# Side-chain replacements in a nanobody against a hemerythrin-like protein

The starting design was a 112-residue nanobody (VHH), modelled against a largely helical site on a hemerythrin-like domain-containing protein from Bacteroidota. All structures and binding effects here came from computation, not measurement. Numbering is sequential along each chain and follows no antibody scheme.

Target: MENQTYNIATLHKEIVEWKELVLLVRDEIAIFEHQLGELLSSPQEMDVMQFAQHFESQFIRHKEVSDELFHDLKIADHNLKVILERNPEMESVEGLDHEELRDRVQTYEKLFNELKGNYRHFLAAALS

Starting design: EVQLVESGGGLVQAGGSLRLSCVASGIGADFLFVAWYRQPPGNERDWVATIFEDLTKYADSVKGRFTVSRDNAKNTLYLQMNSLEPEDTATYYCWDVARKIWGQGTLVTVSS

Predicted starting complex, target first:
């Protein structure tokens, strides 16, 4: 079994894609928060209100995680650019920190998709 | 179409327990977003508890004493009521939030 080494161009491409993913998630959360605002512009019974408040809290929490992850991706991107600037002939690096970031991004995307599915089911039921 | 039928109500002494059932029938019946309400004599309906997917929420007045559970195989929602107080006297209704359907209600009387 070989140590994981990575082409630097591949690492940079992944980090850019992950930054774009986080921005798309943030944009979707803004849409969901707007939809919740529209729902709550009319009086709602406590059965709906309790879960609308639950989703508002979940979106706030997820935005915080999004901002933390985006910050770390920016740092990783900067560090990679510094390495290339100082060692322009370097083509490969060992990617232990990169593997951790990939795991975080995969978990982040999975958890967001679960939240999104639950939220959409809630909204459809509340508006029916 | 979809119908909800509550049962399990009755007379109980303060401090006692009851378990209410709400059975759903009809095509497409499920208990993914369902609430318990209660209407004390001469008063408006009050929210008691709601289940949405795997999440439950309770009114402060019943938290810690009442528990909602669901048996999907039987299309049945349960309300376990413990440490009952005279103020819990009411007709209890289940409400399908998505379909906007009430059950017929089941009367609970808690005597002091």
């Amino acid at each position: 079994m070989e140590n994981q080494t990575y082409n630097i161009a591949t690492l940079h491409k992944e980090i850019v894609e992950w930054k774009e993913l986080v921005l798309l998630v943030r944009d979707e959360i803004a849409i969901f928060e707007h939809q919740l605002g529209e729902l709550l512009s009319s009086p709602q019974e406590m059965d709906v209100m309790q879960f609308a408040q639950h989703f508002e809290s979940q979106f706030i929490r997820h935005k915080e995680v999004s901002d933390e992850l985006f910050h770390d991706l920016k740092i990783a991107d900067h560090n990679l650019k510094v390495i290339l600037e100082r060692n322009p002939e370097m083509e490969s690096v060992e990617g232990l920190d990169h593997e951790e970031l990939r795991d975080r991004v995969q978990t982040y995307e999975k958890l967001f998709n679960e939240l999104k599915g639950n939220y959409r089911h809630f909204l459809a039921a509340a508006l029916s | 179409e979809v119908q909800l039928v509550e049962s399990g109500g009755g007379l109980v002494q303060a401090g006692g327990s009851l378990r209410l059932s709400c059975v759903a029938s009809g095509i497409g019946a499920d208990f993914l977003f369902v609430a318990w309400y209660r209407q004390p004599p001469g008063n408006e309906r009050d929210w008691v508890a709601t289940i949405f997917e795997d999440l439950t929420k309770y009114a402060d007045s019943v938290k810690g004493r009442f528990t909602v559970s669901r048996d999907n195989a039987k299309n049945t929602l349960y309300l376990q009521m413990n440490s009952l107080e005279p103020e819990d006297t009411a007709t209890y209704y289940c409400w399908d939030v998505a379909r906007k359907i009430w059950g017929q209600g089941t009367l609970v009387t808690v005597s002091s």

The binder's CDR2 lay across the target's F51, F55, H121 and F122, while F33 in CDR1 met target V48, F122 and A125. Binder Y37 and W95 hydrogen-bonded to target D47, and framework residue W47 rested against target M46, D47 and Q50.

## 1. F52→W

Were the binder to take on F52→W, the predicted result would be a loss of binding. In CDR2, F52 had nestled among target F51, F55, H121 and F122, and the variant could not be placed reliably. The larger indole may have crowded this aromatic patch.

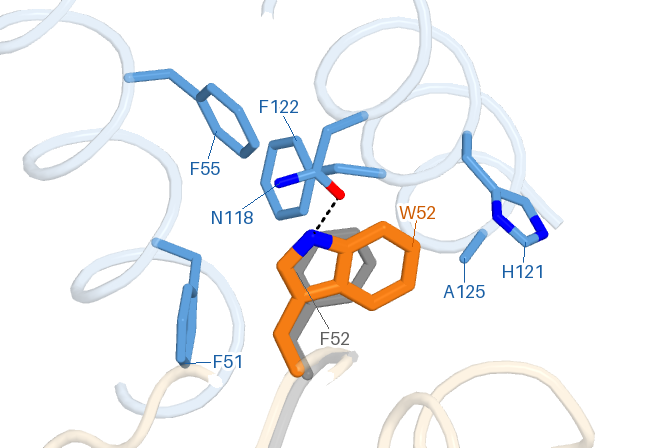
F52→W near target F51, F55, H121 and F122, with the old side chain gray, the new one orange and target residues blue. Dashes in these pictures mark polar contacts in a single prediction; the text follows the consensus of the predictions, so the two can differ.

## 2. F52→V

With F52→V, the binder was predicted to grip the target far worse. No dependable binding mode emerged. Valine is hydrophobic but short and branched near the backbone, so it probably could not reach the rings that phenylalanine had touched.

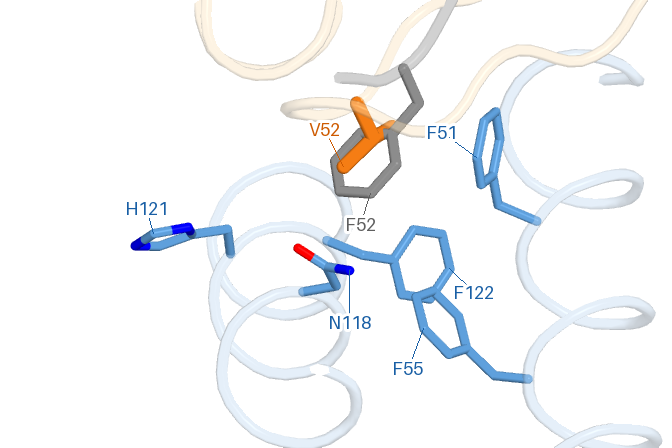
F52→V beside target F51, F55, H121 and F122.

## 3. A35→Y/T50→R

A35→Y/T50→R likely made a far poorer binder than the best design so far. Binder A35 had only grazed target D47, and T50 had lain against target D47 and F51. The variant's placement was uncertain. Arginine could in principle pair with the aspartate, but either bulky replacement may have lacked room.

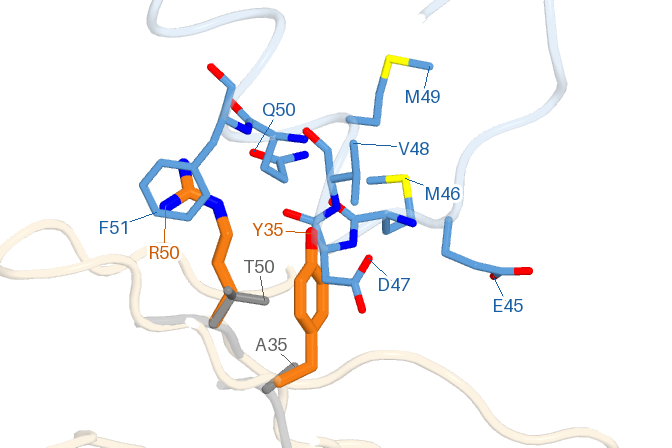
A35→Y/T50→R laid onto the earlier design's pose, near target D47, Q50 and F51.

## 4. F33→M/E53→L

Under F33→M/E53→L, predicted affinity went down. The replacements removed the binder's ring beside target V48, F122 and A125, along with the glutamate that hydrogen-bonded to target H121. Without a trustworthy complex, their effects could not be separated.

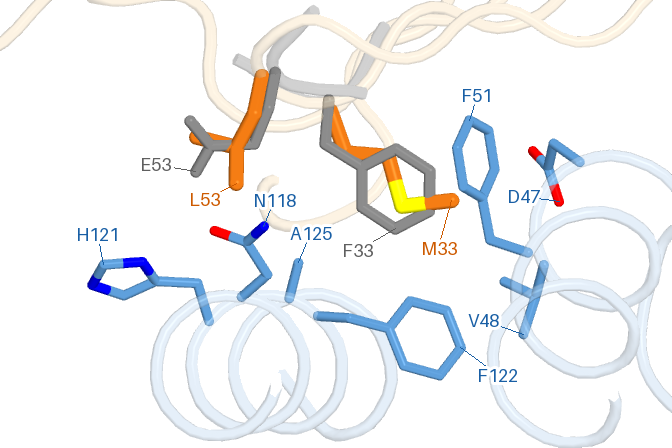
F33→M/E53→L with target V48, N118, H121, F122 and A125.

## 5. F33→L/A98→N

Introducing F33→L/A98→N resulted in a predicted loss of binding. In CDR3, A98 had touched target A125 and made a backbone hydrogen bond to target S128. The variant found no clear position. Leucine's shorter reach or a polar amide beside the target's alanine could have been responsible.

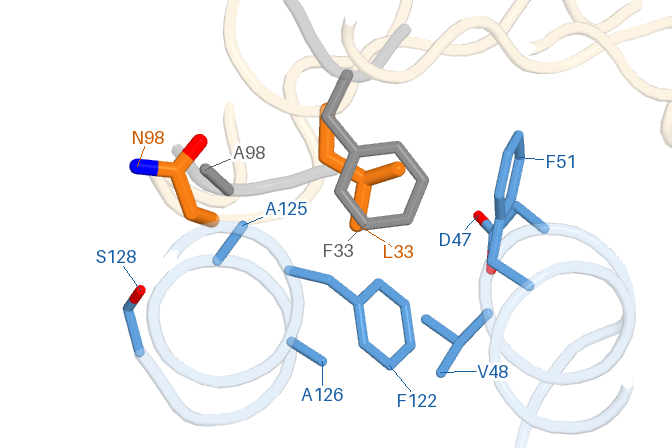
F33→L/A98→N near target V48, F122, A125 and S128.

## 6. F52→M

With F52→M, the modelled grip was about the same, and the starting design stayed in place. Methionine kept contact with target F51, F55 and F122 and exchanged H121 for N118, while binder F33 lost target V48. A flexible hydrophobic chain apparently could stand in for the ring.

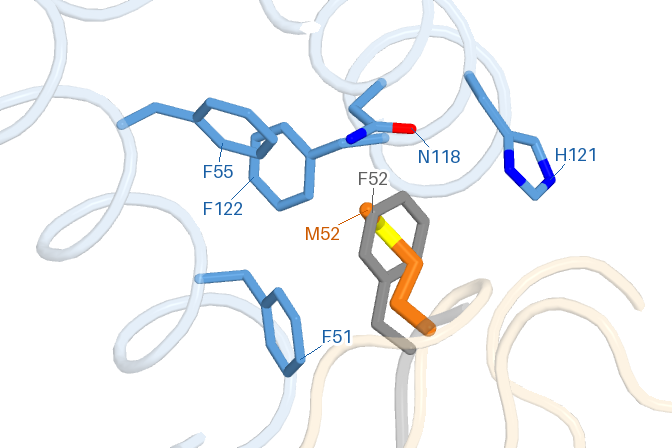
F52→M among target F51, F55, N118, H121 and F122.

## 7. E53→A/A98→W

E53→A/A98→W likely gave a much poorer binder. Alanine could not reproduce E53's hydrogen bond to target H121, and tryptophan put a large ring where a methyl group had met target A125. Either might have mattered, since no reliable complex was available to inspect.

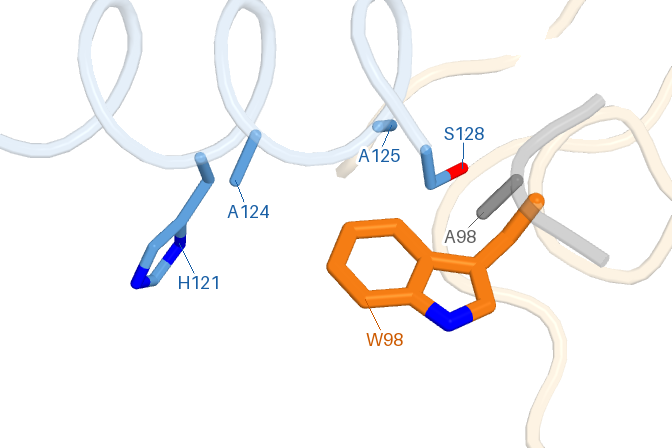
A98→W near target H121, A125 and S128.

## 8. A35→K/L55→Q

Under A35→K/L55→Q, computed affinity fell sharply, and the binding orientation was left in doubt. Binder L55 had leaned against target F51 and H54, surfaces that a polar glutamine may suit less well. Lysine, although opposite in charge to target D47, may have been too long for position 35.

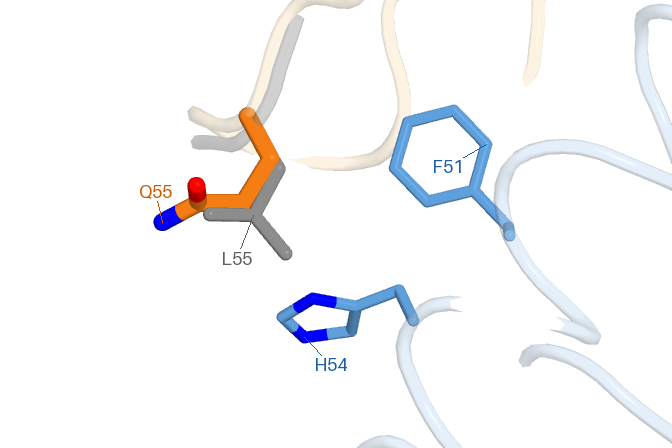
L55→Q laid onto the earlier design's pose, beside target F51 and H54.

## 9. K57→Q

Taking on K57→Q brought a predicted loss of binding. Both side chains at this CDR2 position touched target Q50 and F51, so the contacts did not explain the decline. Lysine's charge or longer hydrocarbon chain may have helped.

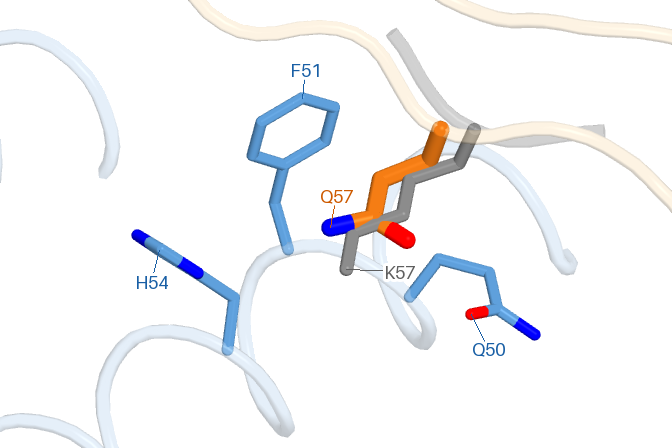
K57→Q alongside target Q50, F51 and H54.

## 10. F52→L/E53→L

With F52→L/E53→L, the binder was predicted to grip better, and this variant became the best design so far. Binder L52 retained target F51, F55 and F122, though not H121 in this model. L53 traded the hydrogen bond to target H121 for close contact with both N118 and H121. Binder F33 gained target F51, and A98 lost its backbone bond to target S128.

Together, the leucines may have covered the patch better while avoiding the cost of stripping water from a charged glutamate. This comparison could not credit either alone.

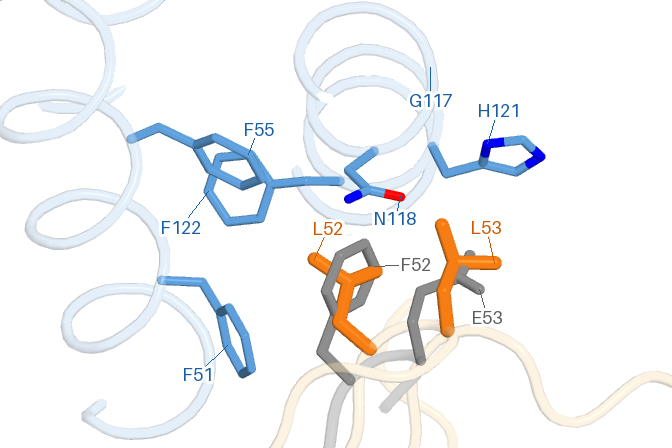
F52→L/E53→L against target F51, F55, N118, H121 and F122.

## 11. T50→N/V97→I

T50→N/V97→I likely made a far poorer binder than the best design so far. Binder T50 and V97 had both bordered target D47, with T50 also touching target F51. The variant had no well-defined placement, perhaps because this region tolerated little change in shape.

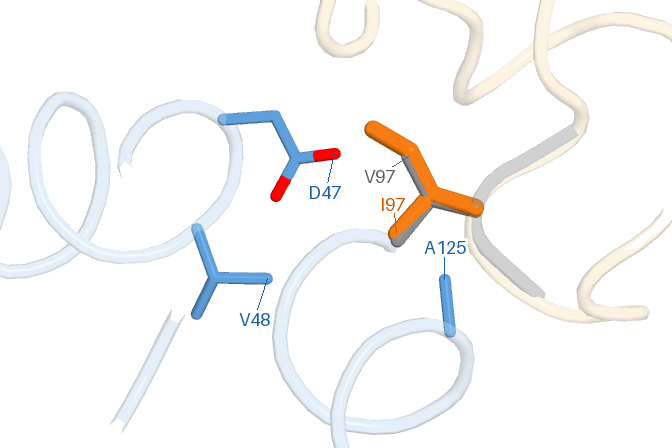
V97→I laid onto the earlier design's pose, near target D47, V48 and A125.

## 12. F33→M

Under F33→M, predicted affinity went up, and the replacement was carried forward. Methionine kept target F51, F122 and A125 but lost V48. Binder L32 gained target H121, while V97 lost target D47. The flexible chain may have fitted better beside the altered CDR2.

This design differed from variant 4 only in having leucine instead of phenylalanine at binder position 52. L52 was therefore favored in the company of M33 and L53.

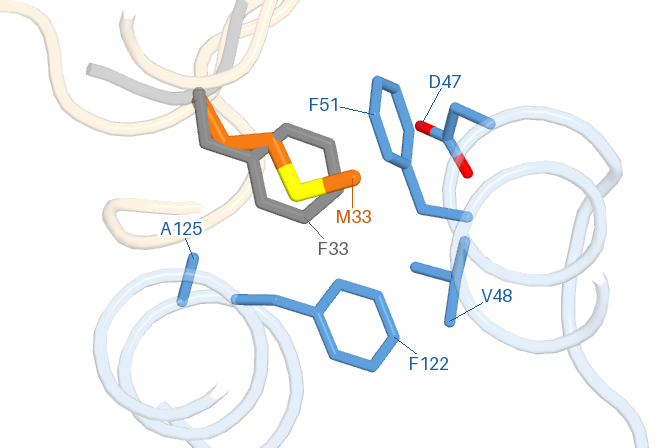
F33→M near target V48, F51, F122 and A125.

## 13. T50→W/L52→Y

Adding T50→W/L52→Y produced a large predicted loss of binding. Binder T50 and L52 had both rested on target F51, and the variant could not be positioned with confidence. The added rings probably overfilled this region, in line with the earlier F52→W result.

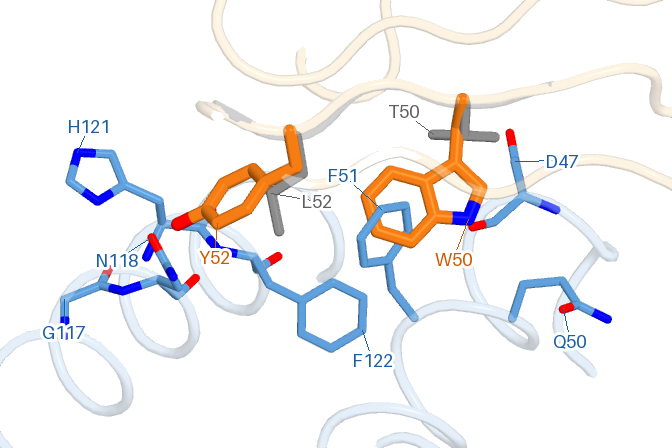
T50→W/L52→Y laid onto the earlier design's pose, near target D47, F51, H121 and F122.

## 14. L32→V

With L32→V, the modelled grip was better, making this the best design so far. In CDR1, leucine had touched target H121 and A125, whereas valine touched only H121. Neighboring M33 regained target V48, suggesting that the smaller residue let the loop settle more closely.

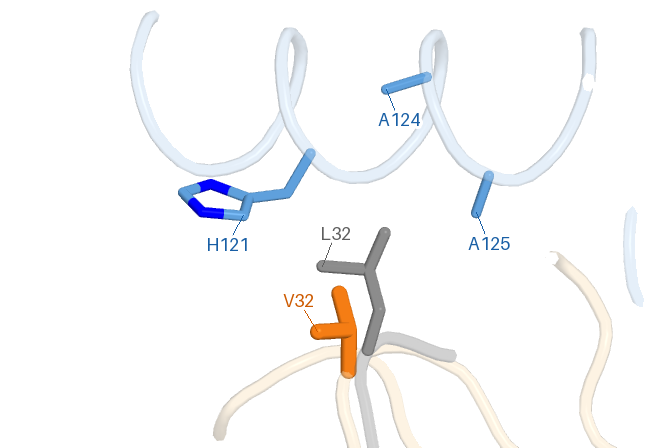
L32→V beside target H121, A124 and A125.

## 15. T50→D/L53→W

T50→D/L53→W likely yielded a much poorer binder. Binder D50 still met target D47 and F51, and W53 still met target N118 and H121, but the binder shifted. Its V32, M33 and W47 lost target H121, V48 and D47, respectively. New contacts, including a hydrogen bond from binder K100 to the backbone of target A125, did not compensate. Repulsion between the aspartates or the tryptophan's bulk could have caused the move.

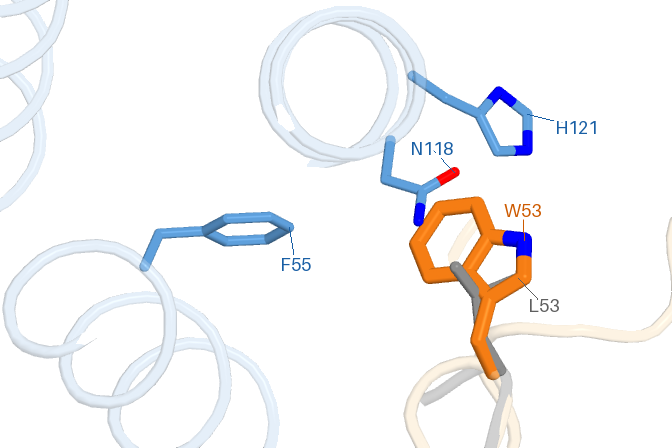
L53→W near target F55, N118 and H121, with the old binder laid onto the new pose.

## 16. D30→E/V34→P

Under D30→E/V34→P, expected affinity went down. Neither CDR1 position touched the target steadily, before or after. Yet binder V32 and M33 lost target H121 and V48, respectively, and the hydrogen bond from W95 to target D47 gave way to one from T50. The effect seemed indirect, possibly because proline, which lacks a backbone NH, distorted the base of the loop.

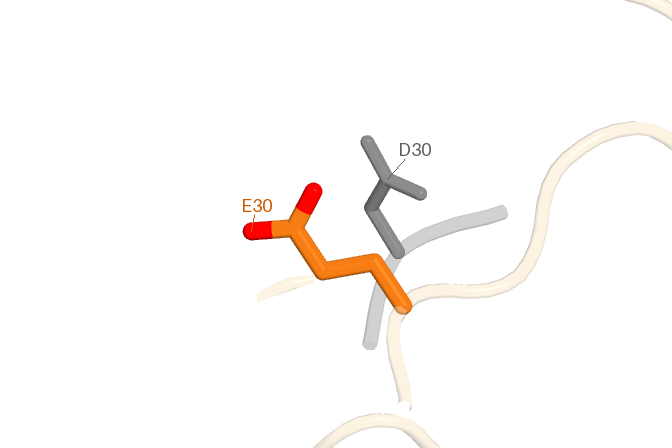
D30→E, with no target residue close enough to be drawn.

## 17. T50→N

Taking on T50→N resulted in a large predicted loss of binding. Asparagine kept threonine's contacts with target D47 and F51 and added a hydrogen bond to D47, so the contacts did not account for the result. Threonine's compact, branched shape may have mattered more than the extra bond. This replacement alone could also have explained variant 11.

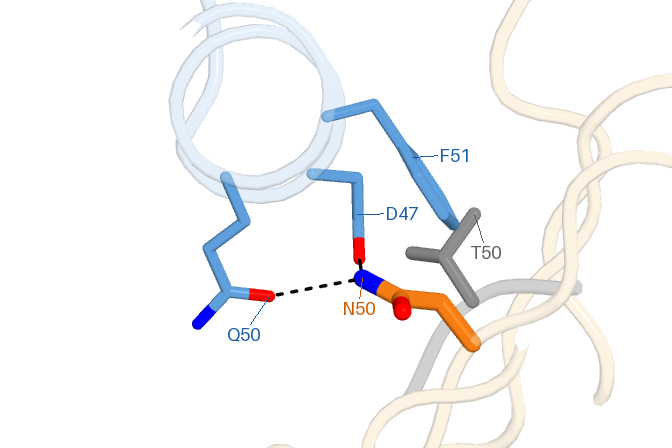
T50→N beside target D47, Q50 and F51.

## The final design and what the target wants

The best design overall was variant 14, carrying L32→V/F33→M/F52→L/E53→L. It was predicted to bind far better than the start, with a confidently modelled interface.

Final design: EVQLVESGGGLVQAGGSLRLSCVASGIGADFVMVAWYRQPPGNERDWVATILLDLTKYADSVKGRFTVSRDNAKNTLYLQMNSLEPEDTATYYCWDVARKIWGQGTLVTVSS

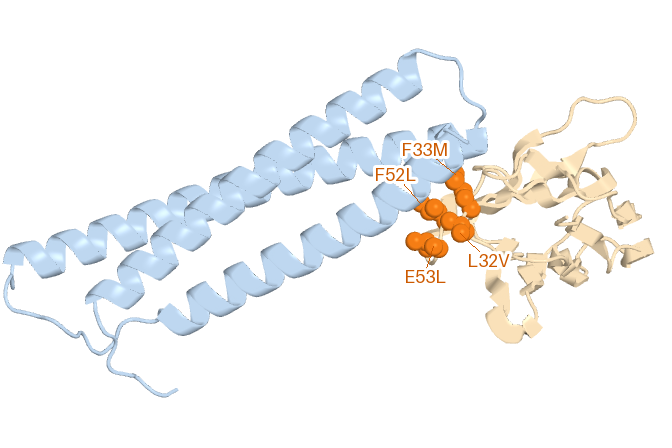
The final complex, with the target pale blue, the binder pale orange and the side chains that differ from the start as orange spheres.

The predictions favored medium-sized hydrophobic side chains over the target's aromatic patch. Binder M33 covered target V48, F51, F122 and A125, L52 met target F51, F55, H121 and F122, and L53 lay against target N118 and H121. These residues were best treated as a set, with the smaller V32 beside them. Position 52 tolerated methionine, whereas valine appeared too short and tryptophan too large.

Around target D47 and F51, the predictions favored keeping binder T50, since every variant that replaced it fared far worse. K57 was preferred to glutamine. Binder Y37 and W95 supplied hydrogen bonds to target D47 and W47 lay alongside it, although these were never varied. Binder A35, L55, V97 and A98 were changed only in unfavorable pairs, so the case for keeping them was weaker.

Overall, the predictions argued against added bulk near target D47, F51 and A125, against disturbing the base of CDR1, and against pursuing a hydrogen bond at the expense of fit.